Nanobody substitutions against a Streptococcus suis DUF1642 protein

Target, a DUF1642 domain-containing protein from Streptococcus suis: AWLDGYEVEQEQLYTVEIPNNGGTLILACINHAIKLVDGNKHLPGKFTKESIEYAGFDWALKWAKPAEVE

Starting nanobody (VHH): QVQLQESGGGLVQAGGSLRLSCAASGRSISRDAAGWFRQAPGKEREFVAAINRNGGNLYDADSVKGRFAISRDNAKNTVYLQMNSLKPEDTAVYYCAAFESASSSYPHDGKDYWGQGTQVTVSS

Folding the sequences together gives this model.
Amino acid sequence: AWLDGYEVEQEQLYTVEIPNNGGTLILACINHAIKLVDGNKHLPGKFTKESIEYAGFDWALKWAKPAEVE
Amino acid sequence: QVQLQESGGGLVQAGGSLRLSCAASGRSISRDAAGWFRQAPGKEREFVAAINRNGGNLYDADSVKGRFAISRDNAKNTVYLQMNSLKPEDTAVYYCAAFESASSSYPHDGKDYWGQGTQVTVSS
């Protein structure tokens, strides 16, 4: 249910995984905020580019990968 | 030419404190995120702490939480690492890095800048 003749295009989601010798650091949602955390202890979150930038992680977009659907 | 220069390393007894400085030249790092890394002999480089452009904390490794604090002074184009309650396990070369913002989300095009490192040695 929605506006006539209008469909919302899904925004692309990304994971961010920074190589760190001995594993990775990843962005995850912790207590409703995007945080950089140890990838051995958390699964990567999926975020829009805009939310990553707003959280202060625009510098980390070089490690962003499109999130897999399905 | 962009340079990051670390200073403040040295020999310190366990339980002691050091403050590392990372002074940037050749460009302003005031719009960059910045971080400290360390590498001990025979070990892989470890991400220690990170700070956003506005001074907010972005990351602390579990191994240093509560003991180390990253900070910055953008007027001096400098990033700091306050290291307290030092342990022999903290012995490493410490590297400063500045992470340039990506100009486009795709492809990735921001540059990273790294210092040459400063030795920290903690004796028991």

The site took in a helical region of the target, including Phe57, Asp58, Trp59, Leu61 and Lys62, along with strand residues such as Leu25 and Leu36 and the loop from Asn20 to Gly22. The nanobody's CDR1 and CDR3 faced the helical region, CDR2 reached both helix and strands, and the framework met the loop. Residues are numbered sequentially along each chain, without an antibody numbering scheme. The structures and binding effects described here, however plausible, were computed and not measured.

Each round began from the parent sequence, meaning the best design up to that point. Substitutions were carried forward only when they improved on it.

Round 1 made A33P in CDR1, where the alanine rested against target Trp59. The substitution was expected to reduce affinity. No reliable binding arrangement emerged, so contacts could not explain the loss, although proline may have distorted the local backbone.

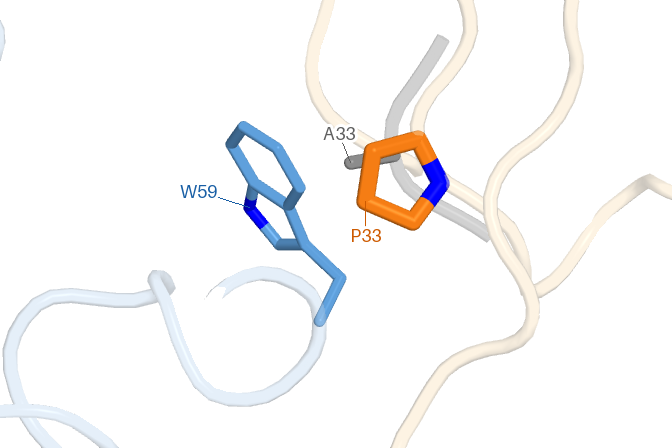
A33P beside target Trp59, with the old side chain in gray, the new one in orange and the target in blue. Here and below, any dashes link polar atoms that lie close in one sampled model; the text counts only contacts that most of the models share.

In round 2, Y59F removed the hydroxyl from a CDR2 tyrosine that lay against target Leu25 and Leu36. Predicted affinity was about the same, and the tyrosine stayed. Phenylalanine covered both leucines, suggesting that the ring mattered more than the hydroxyl. Elsewhere, binder Glu44 lost its hydrogen bond to the backbone of target Gly22.

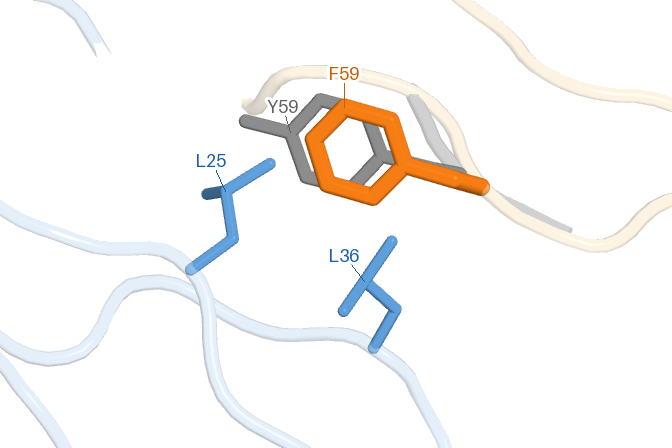
Y59F with target Leu25 and Leu36.

Round 3 introduced F99L at a CDR3 phenylalanine in contact with target Trp59. This was expected to enhance affinity, and it entered the parent sequence. Leucine kept the tryptophan contact, while binder Leu58 gained one with target Gly56. The smaller, still hydrophobic side chain may have let the nanobody settle more closely around the tryptophan.

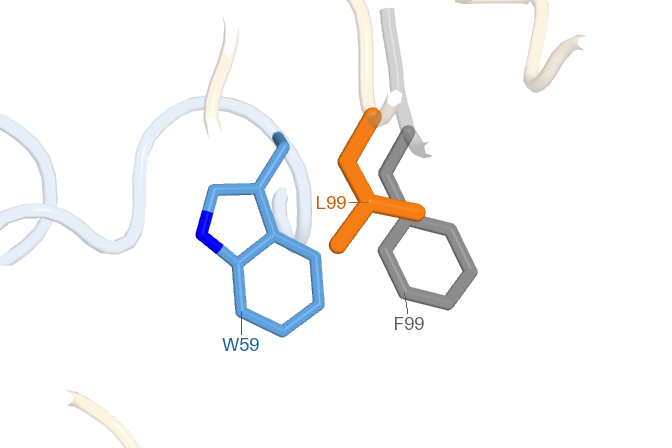
F99L next to target Trp59.

Round 4 tested E100M in CDR3, where the glutamate only grazed target Trp59 and Lys62. Enhanced affinity was predicted, so Met100 was carried forward. Its backbone formed a hydrogen bond to target Lys62, while the backbone of binder Ser104 lost one to target Lys49. Since the new bond did not use the side chain, the benefit may have come from removing a charge that was costly to shield from water, or from a better seating of the loop.

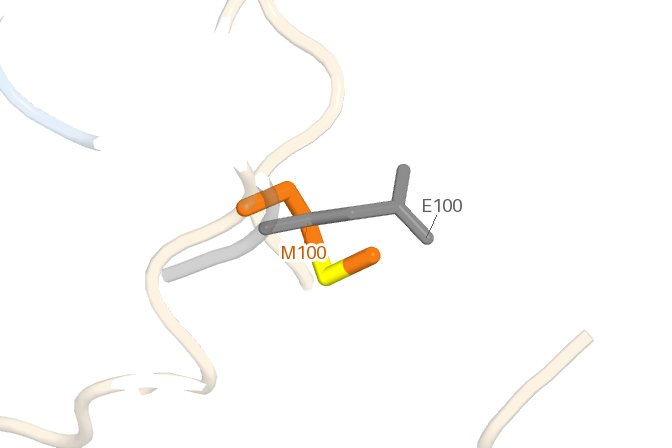
E100M, with no target residue near enough to be drawn.

In round 5, L58M replaced a CDR2 leucine nestled against target Gly56, Phe57 and Trp59. The change was expected to reduce affinity and was dropped. Methionine still met Gly56 and Phe57 but lost Trp59. Branched leucine probably filled this spot better than a flexible, unbranched chain of similar hydrophobicity.

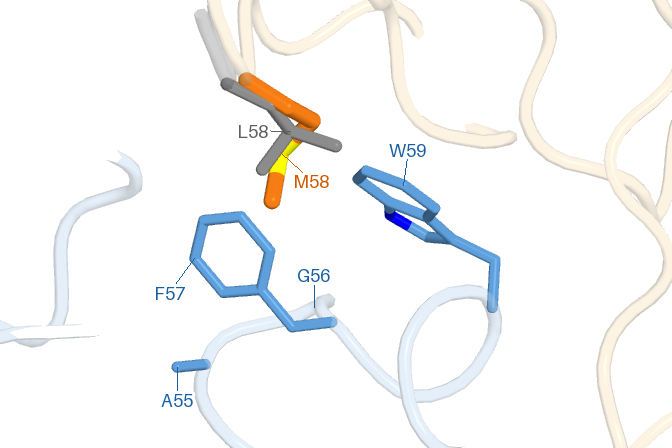
L58M among target Ala55, Gly56, Phe57 and Trp59.

Round 6 made M100A, shortening the CDR3 residue whose backbone bonded to target Lys62. Affinity was expected to be essentially unchanged, and the parent sequence kept methionine. Alanine made the same backbone hydrogen bond. This supported the idea that round 4 owed more to losing glutamate than to gaining methionine.

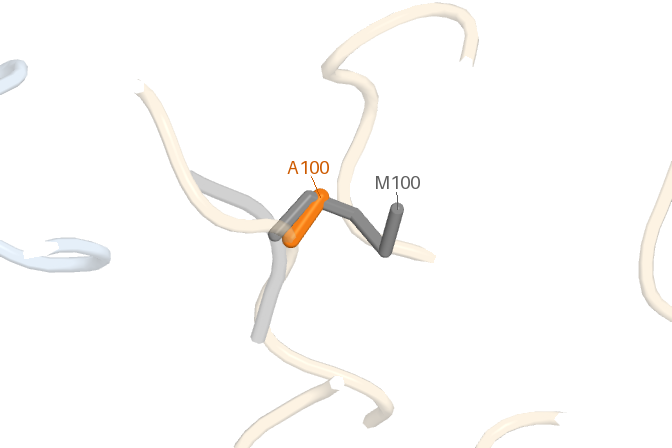
M100A, with no target residue within drawing range.

Round 7 combined L58W in CDR2 with L99H and D109N in CDR3. Binder Leu58 had touched target Gly56, Phe57 and Trp59, Leu99 had touched that same tryptophan, and Asp109 had no lasting contact. Together the substitutions were expected to reduce affinity greatly. The variant could not be placed on the target with confidence. A bulky ring and a polar ring in place of the two leucines may have spoiled the fit around the tryptophan, but no single substitution could be blamed.

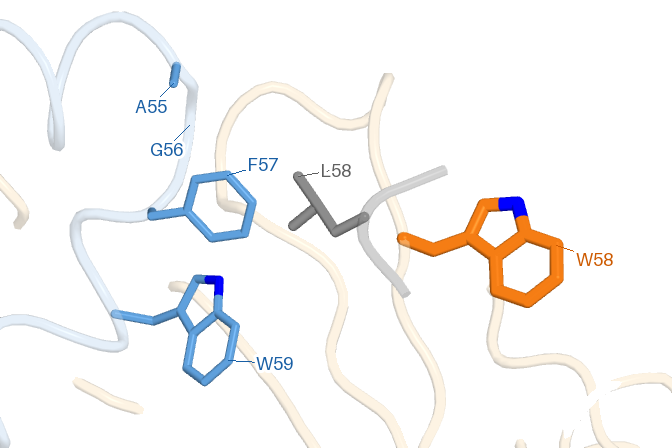
L58W with target Ala55, Gly56, Phe57 and Trp59.

Round 8 brought together N52Y and Y59P in CDR2 and A102V in CDR3. In the parent sequence, Asn52 brushed target Gly56, Tyr59 covered target Leu25 and Leu36, and Ala102 sat against target Leu61 and Lys62. A large reduction in affinity was predicted, and no dependable complex was obtained. Proline removed both an aromatic ring and a backbone NH, a plausible cause, though the larger side chains at the other two positions could also have crowded the interface.

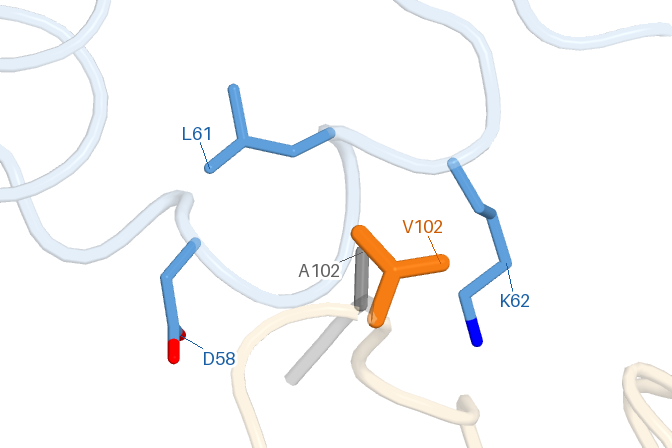
A102V near target Asp58, Leu61 and Lys62.

In round 9, A102S alone altered the alanine lying against target Leu61 and Lys62. Expected affinity stayed about level, and alanine was retained. Serine made no persistent contact with the target, which suggested that the alanine's packing contributed little.

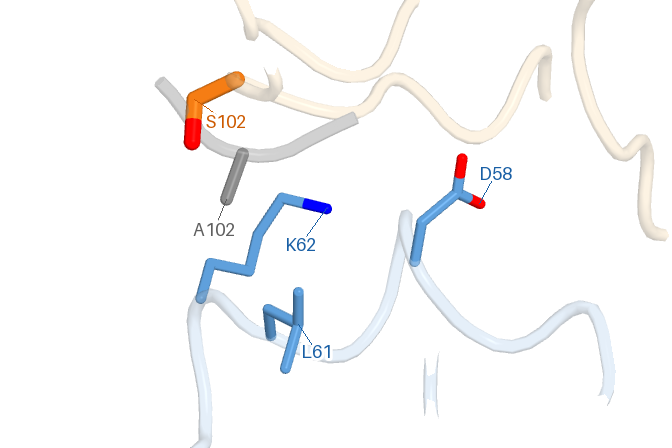
A102S alongside target Asp58, Leu61 and Lys62.

Round 10 applied L99Y to the CDR3 leucine touching target Trp59. It was expected to reduce affinity sharply. Tyrosine still reached the tryptophan, but the backbone hydrogen bond from binder Met100 to target Lys62 disappeared. As leucine had also outperformed phenylalanine, an aromatic ring seemed too bulky for the best seating of CDR3, and the hydroxyl may have added the cost of burying a polar group.

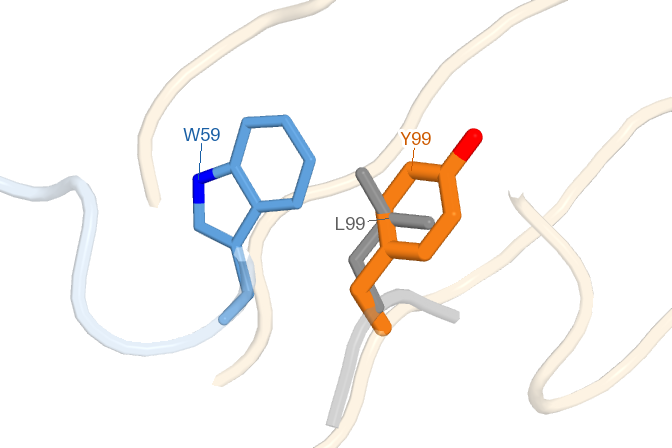
L99Y beside target Trp59.

Round 11 joined A33L in CDR1 with R53N and Y59I in CDR2. Binder Ala33 had contacted target Trp59, Arg53 had formed a salt bridge with target Asp58, and Tyr59 had lain on target Leu25 and Leu36. Predicted affinity was much reduced, and the binding orientation became uncertain. Crowding at the tryptophan, loss of the charge pair and loss of the ring were all possible reasons, and this round could not separate them.

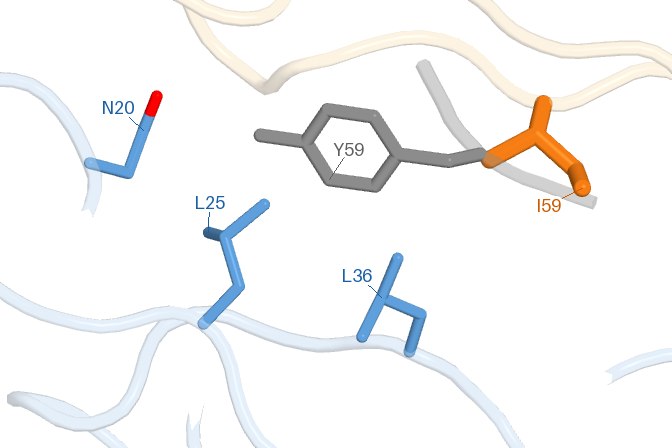
Y59I with target Asn20, Leu25 and Leu36, the variant superimposed on the earlier design's pose.

In round 12, Y59M changed only the tyrosine over target Leu25 and Leu36. This was expected to reduce affinity severely, and it left no trustworthy model of the complex. Given that phenylalanine had been tolerated, hydrophobicity alone appeared insufficient. The two leucines probably needed the broad, rigid face of a ring.

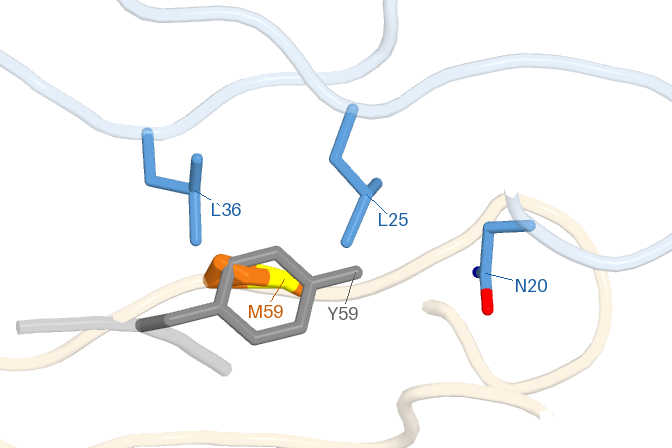
Y59M near target Asn20, Leu25 and Leu36.

Round 13 made D112G at the CDR3 aspartate that formed a salt bridge with target Lys62. The computed result was a steep reduction in affinity. Glycine had no stable contact, and the nanobody shifted on the target, losing the hydrogen bonds from its Glu44 to the backbone of target Gly22 and from its Met100 backbone to target Lys62. The aspartate may have helped hold CDR3 in position, and glycine's flexibility could have compounded the loss of its charge.

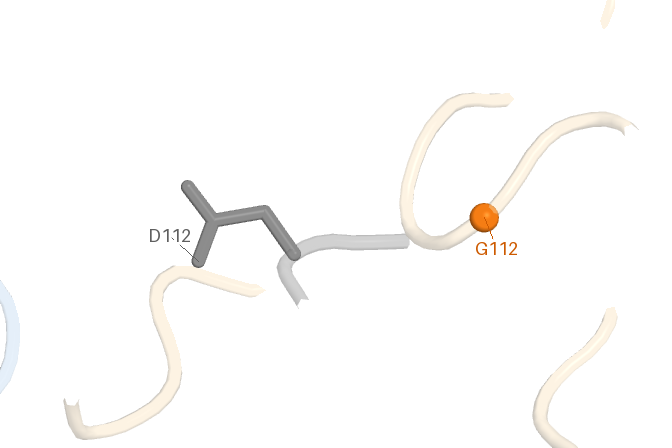
D112G, with the old binder superimposed on the new pose and no target residue close enough to draw.

Round 14 tried Y59K at the CDR2 tyrosine resting on target Leu25 and Leu36. Lysine was expected to reduce affinity by a wide margin. No convincing bound structure was found. A flexible, charged chain was presumably a poor partner for two leucines, in keeping with the apparent preference for a ring here.

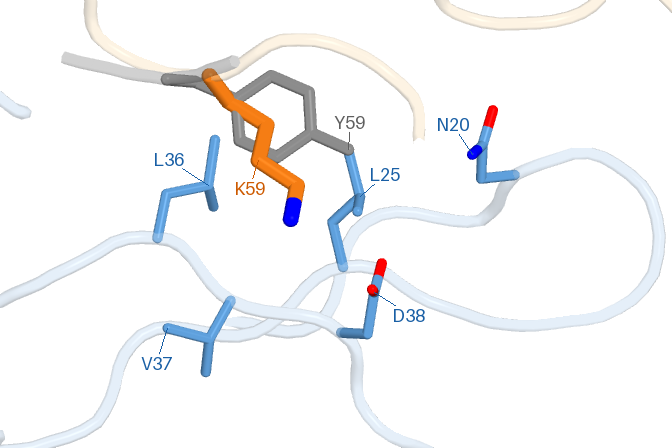
Y59K with target Asn20, Leu25, Leu36, Val37 and Asp38.

Round 15 combined Y59F in CDR2 with S101R and H108W in CDR3. Binder Tyr59 lay on target Leu25 and Leu36, and Ser101 was hydrogen-bonded to target Asp58. His108, which had touched target Leu61 and Lys62 in the starting design, no longer held a consistent contact. The set was expected to enhance affinity, and all three substitutions passed into the parent sequence.

Phe59 preserved the leucine contacts. Arg101 lay along target Asp58 and formed salt bridges with it and with target Glu53, although it also came near the like charge of target Lys49. Trp108 fitted against target Tyr14, Lys49, Leu61 and Ala64, and binder Tyr106 gained contact with target Pro66. Because Y59F had been neutral earlier, the gain probably arose in CDR3, from arginine pairing with the acidic residues, tryptophan covering a largely nonpolar patch, or both.

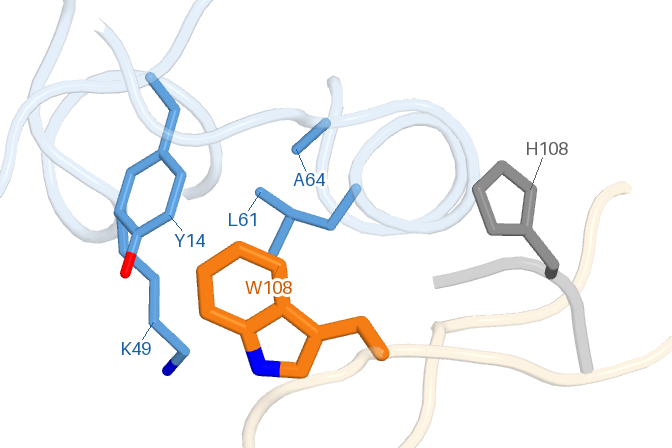
H108W among target Tyr14, Lys49, Leu61 and Ala64, with the old binder superimposed on the new pose.

Round 16 made Y106V, W108F and G110W, all in CDR3. Binder Tyr106 had met target Tyr14 and Pro66, Trp108 had covered target Tyr14, Lys49, Leu61 and Ala64, and Gly110 had only skimmed target Lys62. Reduced affinity was expected, and none of the three was kept. Val106 made no regular contact, Phe108 lay against target Lys62 instead, and Trp110 reached target Trp63. The salt bridge between binder Asp112 and target Lys62 was also lost. The new contacts apparently failed to repay the lost packing and charge pair, though each substitution's share was unknown.

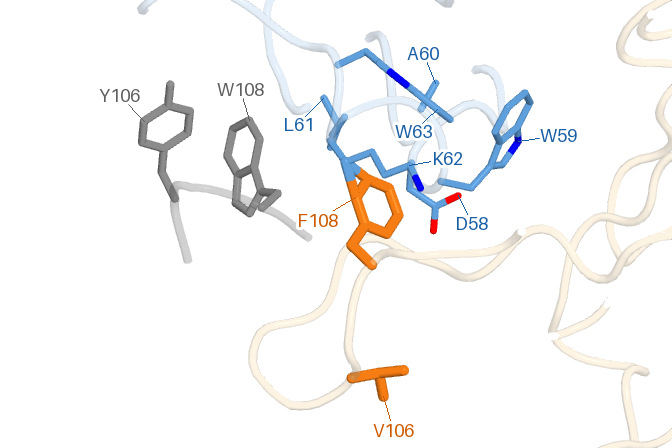
W108F and Y106V with target residues Asp58 through Trp63, the old binder superimposed on the new pose.

Round 17 paired N52S in CDR2 with R101K and A102D in CDR3. Binder Asn52 had lightly contacted target Gly56, Arg101 had bridged target Glu53 and Asp58 near Lys49, and Ala102 had rested on target Leu61. The combination was expected to reduce affinity substantially and gave no well-defined complex. Lysine may have been less able than arginine to span two carboxylates, and Asp102 may have been repelled by target Asp58, but neither effect was isolated from the other or from N52S.

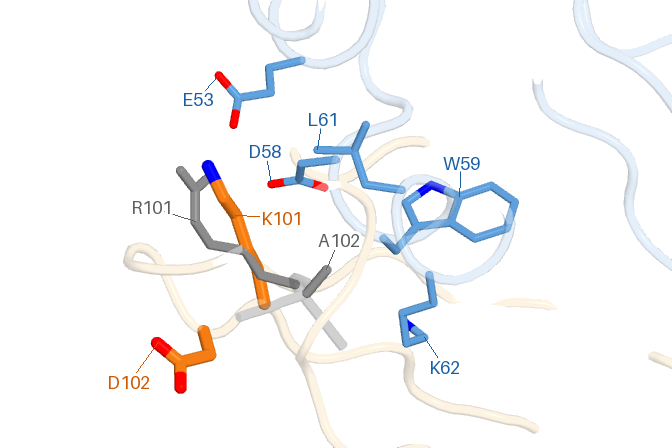
R101K and A102D with target Glu53, Asp58, Trp59, Leu61 and Lys62, the variant superimposed on the earlier design's pose.

The best design overall came from round 15 and carried Y59F, F99L, E100M, S101R and H108W. Its interface was modelled with confidence, and its predicted affinity was far above that of the starting nanobody.

Final sequence: QVQLQESGGGLVQAGGSLRLSCAASGRSISRDAAGWFRQAPGKEREFVAAINRNGGNLFDADSVKGRFAISRDNAKNTVYLQMNSLKPEDTAVYYCAALMRASSSYPWDGKDYWGQGTQVTVSS

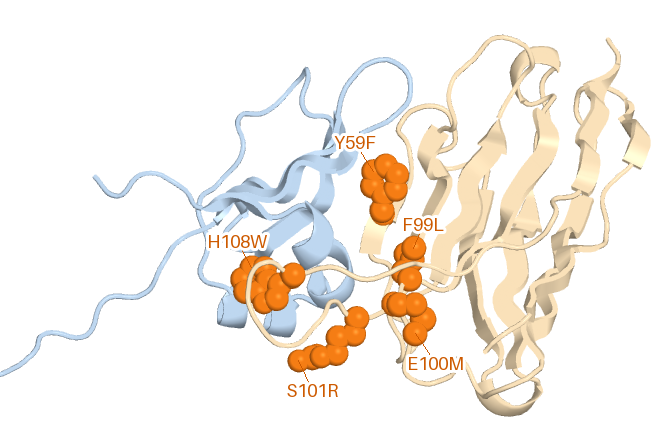
The whole final complex, with the target in pale blue, the binder in pale orange and the side chains that differ from the start as orange spheres.

Taken together, the predictions favored a binder that surrounded target Trp59 with well-fitted hydrophobic side chains: alanine at binder position 33 and leucines at 58 and 99, joined by framework Phe47. They also favored an aromatic ring, tyrosine or phenylalanine, at binder position 59 over target Leu25 and Leu36. In CDR3, Arg101 facing target Glu53 and Asp58 and Trp108 on the patch around target Tyr14 and Leu61 were favored together, with Tyr106 alongside. Target Lys62 was best met by binder Asp112 and the backbone of position 100, where uncharged methionine and alanine served about equally. Salt bridges from binder Arg53 to target Asp58 and from binder Asp62 to target Lys41 remained in the final design, as did framework hydrogen bonds to target Asn20 and Asn21, but none was tested alone.

The predictions argued against proline at binder position 33, methionine at 58, nonaromatic residues at 59, aromatic rings at 99, glutamate at 100 and glycine at 112. Shrinking the rings at 106 and 108, or placing an acid at 102, was disfavored only in combination with other changes and so was a less certain thing to avoid.